Interviewer: The target is a peroxiredoxin-like family protein from Acinetobacter.

Target sequence: MRLKQGNKGPNFELPDITGIQVNLDDYKGQKILVSFQRFAGCPFCNLRLHQMITRFPQWQEDLAVLVIFDSTLENLQQHANEHKPPFPVLADEKNTAYQDYGVEYSWLGVLKGSICRFPTMIKALAKGYVPKSLSGKKDTMPASFLIDEDGIIQVSYYGQDEGDYIPFDIIESFIQK

Starting minibinder: DDDDDDEDDDEEEERVLRLLLYYFYEMAIEFYEYLKDLARNGDVNSDEYKALVEDYAAFLALFLAIVAAYIRSRARRQ

All structures and outcomes here are computed predictions, with nothing measured at the bench.

The first candidate changes the binder by Tyr23Ala and Ala58Val. How does it do?

Designer: It ranks far worse than the starting design, our baseline, and cannot be placed reliably on the target. Tyr23, in the binder's first helix, lies against target Phe39, Pro43 and Met121 and hydrogen-bonds to Glu162. Alanine offers neither ring nor hydroxyl, though the bulkier valine in the second helix, beside target Leu111, may also hurt.

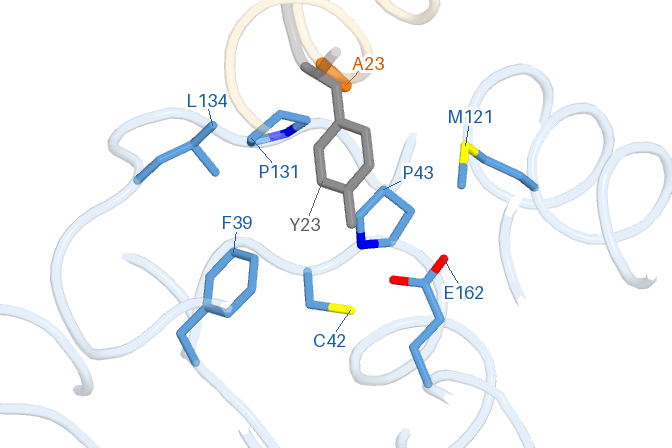
Tyr23Ala laid onto the earlier pose near target Phe39, Pro43, Met121 and Glu162, with the old side chain gray, the new one orange and target residues blue. Here and below, any dashes link polar atoms that lie close in one sampled model; the discussion ignores those that don't recur across predictions.

Interviewer: What about Tyr23Ile with Ile66Tyr?

Designer: This also scores far below the baseline, with no dependable binding mode. Isoleucine is hydrophobic but lacks tyrosine's reach, while the other change puts a large ring where Ile66 meets target Phe118. Either could be responsible.

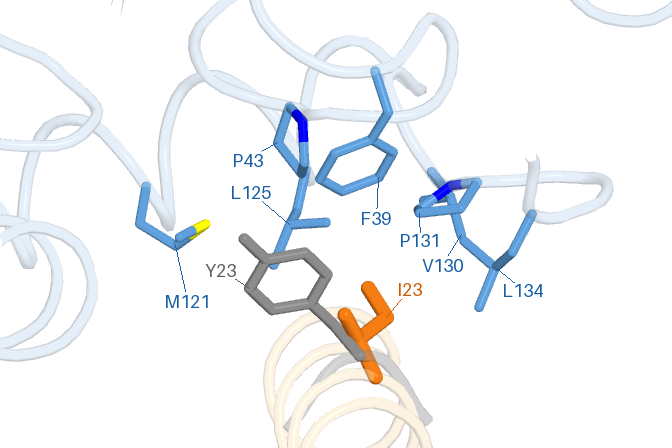
Tyr23Ile near target Phe39, Pro43 and Met121.

Interviewer: And Arg15Thr with Ala58Pro?

Designer: The pair is disfavored. Arg15 only grazes the target, and threonine makes no lasting contact. Pro58 touches target Ile115 instead of Leu111, and binder Leu62 leaves target Ser114. Proline interrupts helical hydrogen bonding, so it may distort the second helix.

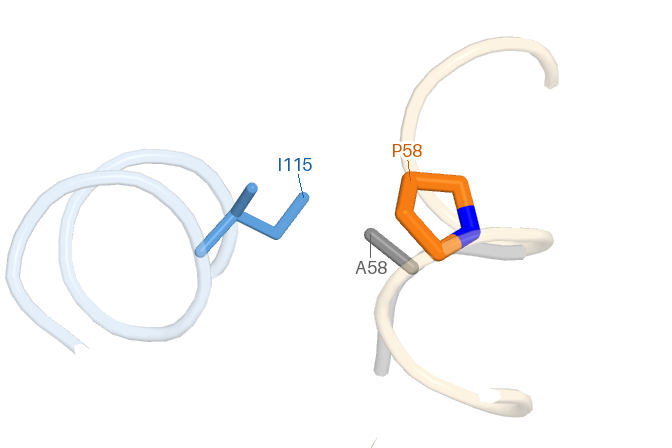
Ala58Pro beside target Ile115, with the old binder laid onto the new pose.

Interviewer: How do Leu20Val and Tyr23Met fare?

Designer: They rank far worse, and the placement becomes uncertain. Leu20 rests on a hydrophobic patch of target Phe118, Met121, Ile122 and Leu125, which shorter valine may not fill. Every replacement of Tyr23 has accompanied a large drop, suggesting its ring matters, although none comes alone.

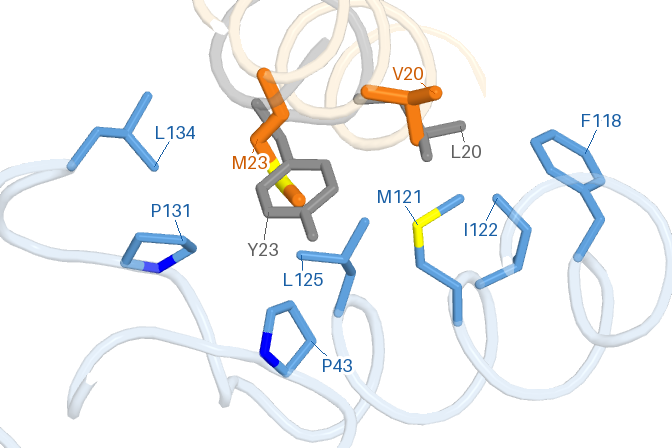
Tyr23Met and Leu20Val near target Pro43, Phe118, Met121 and Leu125.

Interviewer: What does Glu48Lys do?

Designer: It scores level with the baseline and is not kept. Neither side chain at this second-helix position holds a contact with the target, which probably explains why reversing the charge matters so little.

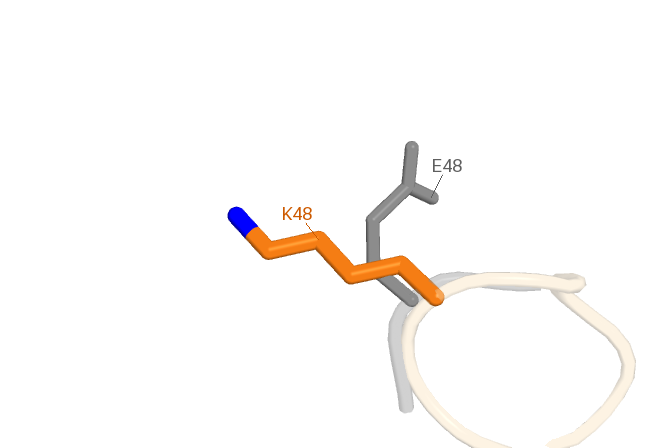
Glu48Lys, with no target residue close enough to draw.

Interviewer: And Phe59Gly?

Designer: The calculation strongly disfavors it and finds no convincing complex. Phe59 sits against target Leu111. Glycine removes that hydrophobic contact and tends to loosen helices, so both interface and fold may suffer from this single change.

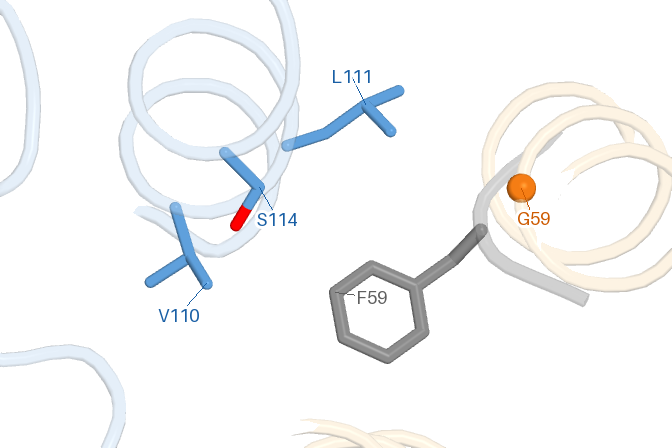
Phe59Gly laid onto the earlier pose, near target Val110, Leu111 and Ser114.

Interviewer: Next come Leu20Tyr and Phe31Ile.

Designer: Together they rank worse. Ile31 keeps target Trp107 and adds Leu111. Tyr20, however, loses target Ile122, and neighboring binder Phe24 comes away from target Phe118 and Met121. The new ring may crowd that patch, though the two changes are not separated.

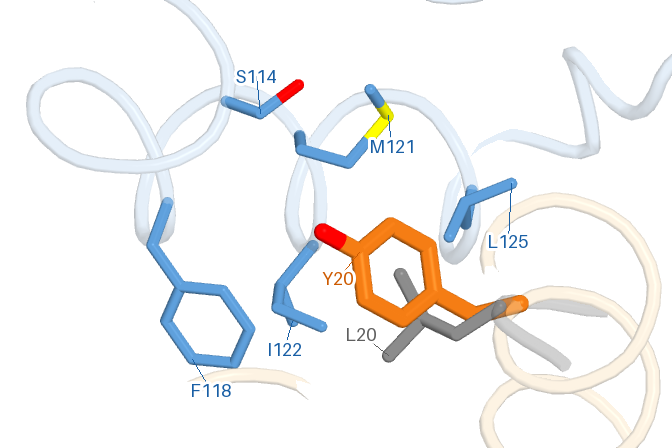
Leu20Tyr among target Phe118, Met121, Ile122 and Leu125.

Interviewer: What happens with Glu12Ile and Val16Gln?

Designer: That candidate falls far below the baseline and has no trustworthy placement. Glu12 merely brushes target Ala126, whereas Val16 sits against Leu125 and Ala126. A polar amide on that nonpolar surface is my likelier suspect.

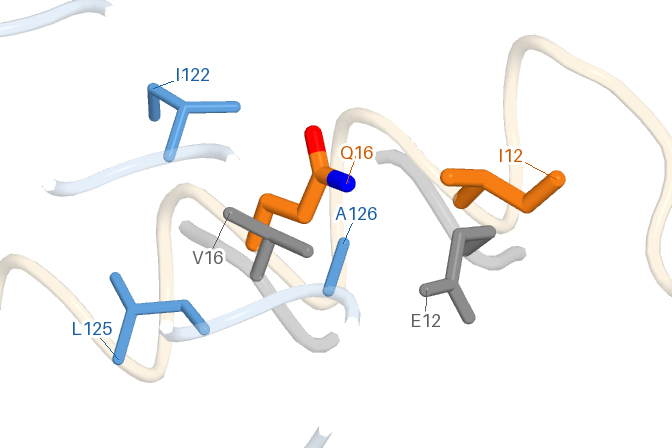
Val16Gln and Glu12Ile near target Ile122, Leu125 and Ala126.

Interviewer: And Leu62Asp with Ile66Ala?

Designer: It ranks far worse, again without a settled complex. Leu62 touches target Ser114, and Ile66 touches Phe118. Aspartate brings charge to a largely hydrophobic face while alanine shrinks the surface offered to it, and both are plausibly costly.

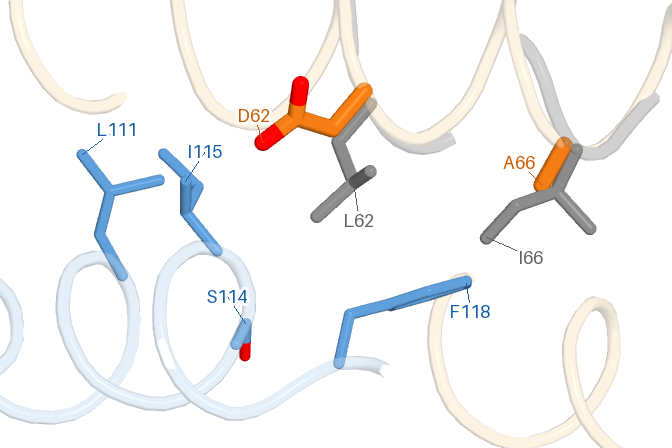
Leu62Asp and Ile66Ala laid onto the earlier pose, near target Ser114, Ile115 and Phe118.

Interviewer: What about Glu12Lys alone?

Designer: The ranking hardly moves, so the baseline stands. The faint contact with target Ala126 disappears at no evident cost, suggesting that binder position 12 is peripheral.

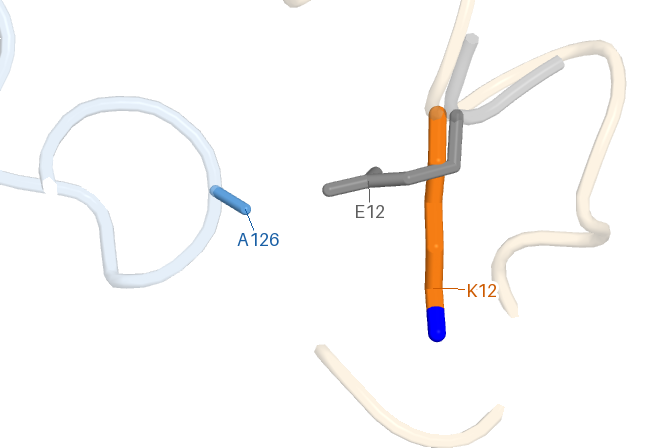
Glu12Lys near target Ala126.

Interviewer: How about Phe24Tyr with Asp55Leu?

Designer: This ranks better and becomes the baseline. Tyr24 keeps the ring against target Ser114, Phe118 and Met121, and adds a hydrogen bond to the Ser114 backbone. Asp55 touched only target Leu111, while Leu55 also reaches Leu108, Lys112 and Ile115. Replacing a carboxylate with leucine should suit that greasy helix, but I cannot divide the credit.

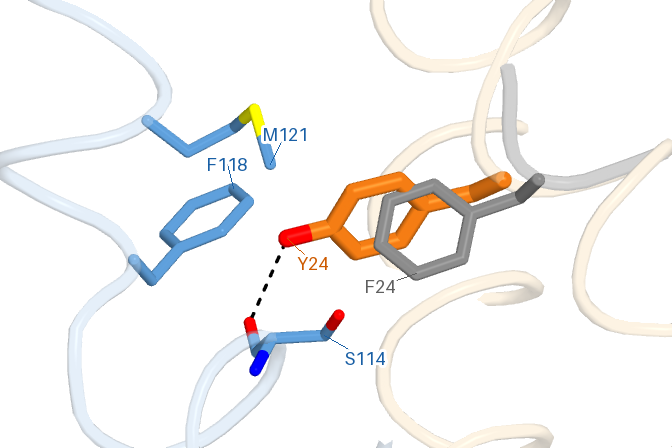
Phe24Tyr beside target Ser114, Phe118 and Met121.

Interviewer: On that baseline, what does Glu30Asp do?

Designer: It scores about the same and is not adopted. The shorter acid preserves the salt bridge to target Lys138 and also touches Trp107, so either length appears acceptable.

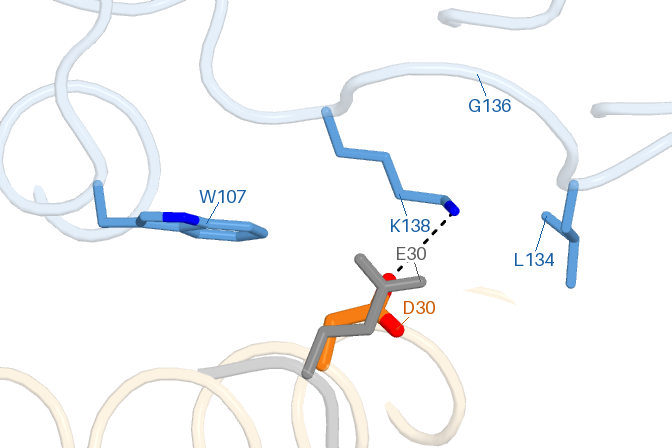
Glu30Asp near target Trp107 and Lys138.

Interviewer: And Leu20Met with Tyr34His?

Designer: The calculation has no real preference, and the baseline stays. Met20 keeps target Phe118 and Leu125 and adds Ile122, while His34 stays against target Trp107 and hydrogen-bonds to it. Losses elsewhere, including binder Glu30's salt bridge, may offset those gains.

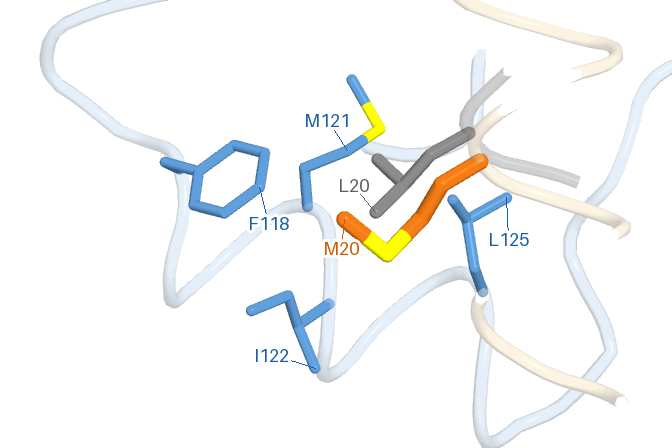
Leu20Met among target Phe118, Met121, Ile122 and Leu125.

Interviewer: What of Met27Trp with Leu62Phe?

Designer: They are heavily disfavored, leaving the docking unresolved. In this baseline, Met27 only skims target Val110, Ser114 and Glu162, while Leu62 rests on Ile115 and Phe118. The larger rings may not fit between binder and target, though either alone could be the problem.

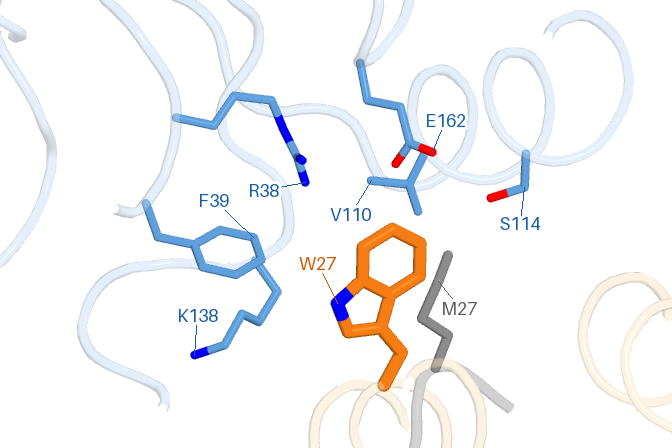
Met27Trp near target Phe39, Val110, Ser114 and Glu162.

Interviewer: And Met27Ile with Ala39Gly?

Designer: This scores above the baseline, and both changes carry forward. Where methionine made glancing contacts, Ile27 settles against target Trp107, Val110 and Lys138. A compact, branched side chain seems to suit that spot. Binder position 39 stays clear of the target, though an indirect effect of glycine remains possible.

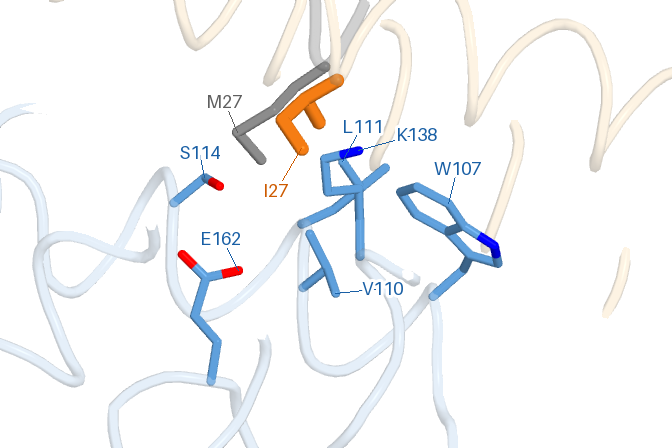
Met27Ile near target Trp107, Val110 and Lys138.

Interviewer: From there, what do Glu12Leu and Ile27Ala do?

Designer: They rank far worse. Ala27 loses all of isoleucine's steady contacts, and Leu12 makes none. Since position 12 tolerated lysine earlier, lost hydrophobic bulk at 27 is the more likely cause.

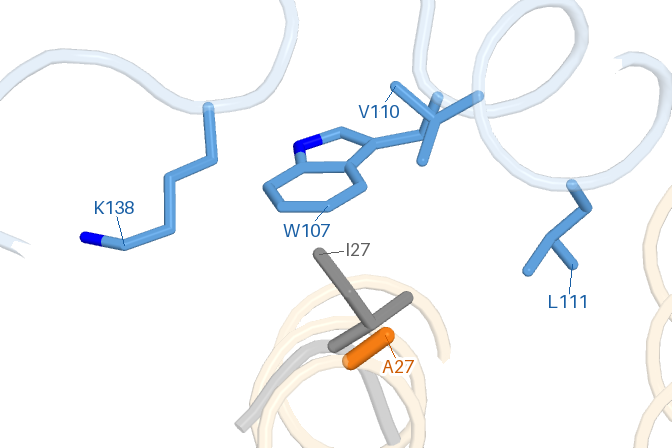
Ile27Ala near target Trp107, Val110 and Lys138.

Interviewer: How do Tyr56Leu and Phe59Trp compare?

Designer: They score below the baseline. Leu56 retains only a trace of tyrosine's contact with target Leu111. Trp59 keeps Leu111 but trades Ser114 for Ile115, and binder Ile27 loses target Trp107 and Val110. The larger ring may be nudging the first helix away.

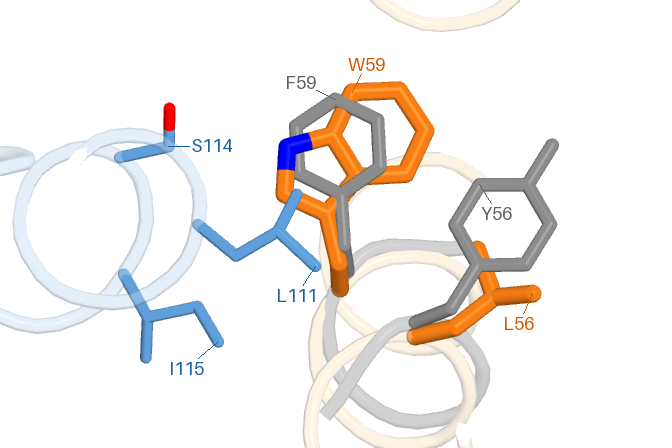
Phe59Trp and Tyr56Leu near target Leu111, Ser114 and Ile115.

Interviewer: And Phe31Ser?

Designer: The calculation favors it, and it is kept. Serine still touches target Trp107 and Leu111. Binder Leu52 gains target Trp107 and binder Tyr22 regains target Pro131, while Tyr24's backbone hydrogen bond and Val16's contact with target Ala126 vanish. Removing the ring may let the helices settle differently, but the contacts do not clearly explain the gain.

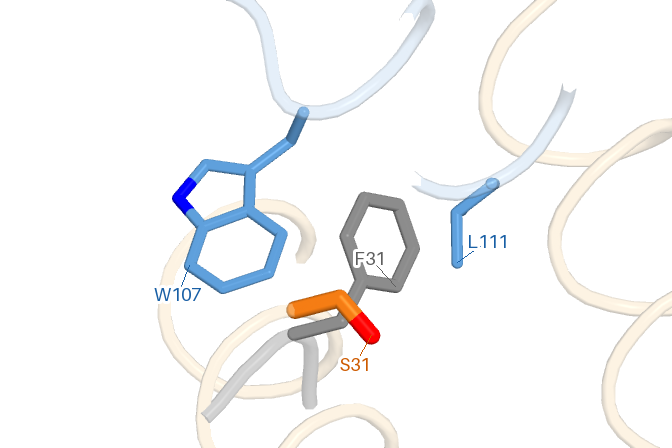
Phe31Ser beside target Trp107 and Leu111.

Interviewer: Which design comes out best overall?

Designer: That one, carrying Phe24Tyr, Met27Ile, Phe31Ser, Ala39Gly and Asp55Leu. It ranks far better than the start, and its interface is confidently predicted.

Final sequence: DDDDDDEDDDEEEERVLRLLLYYYYEIAIESYEYLKDLGRNGDVNSDEYKALVELYAAFLALFLAIVAAYIRSRARRQ

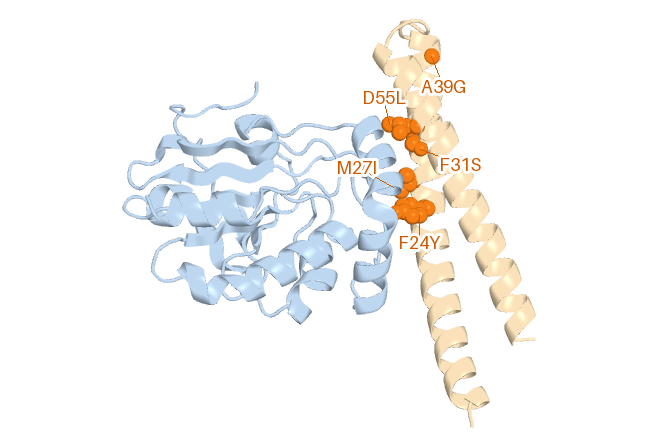
The final complex, with the target pale blue, the binder pale orange and side chains that differ from the start as orange spheres.

Interviewer: So what does this target want from a binder?

Designer: The predictions favor two helices presenting closely fitted hydrophobic side chains. On the first, they favor Tyr23 against target Phe39, Pro43 and Met121, an aromatic ring at 24 against Phe118, and isoleucine at 27 against Trp107 and Val110. Leucine or methionine suits position 20, and serine is preferred over phenylalanine at 31. Binder Leu19 and Tyr22 cover the target's Val130 to Leu134 loop, and an acid at 30 pairs with target Lys138.

On the second helix, binder Leu52, Leu55, Tyr56 and Phe59 cover target Trp107, Leu108 and Leu111, while Leu62 and Ile66 meet target Phe118.

The calculation disfavors glycine at 59. With less certainty, because those changes come in pairs, it also argues against replacing Tyr23, alanine or tryptophan at 27, proline at 58, polar groups at 16 or 62, and added bulk at 20, 59, 62 or 66. Reversing the charge at peripheral positions 12 and 48 makes little predicted difference.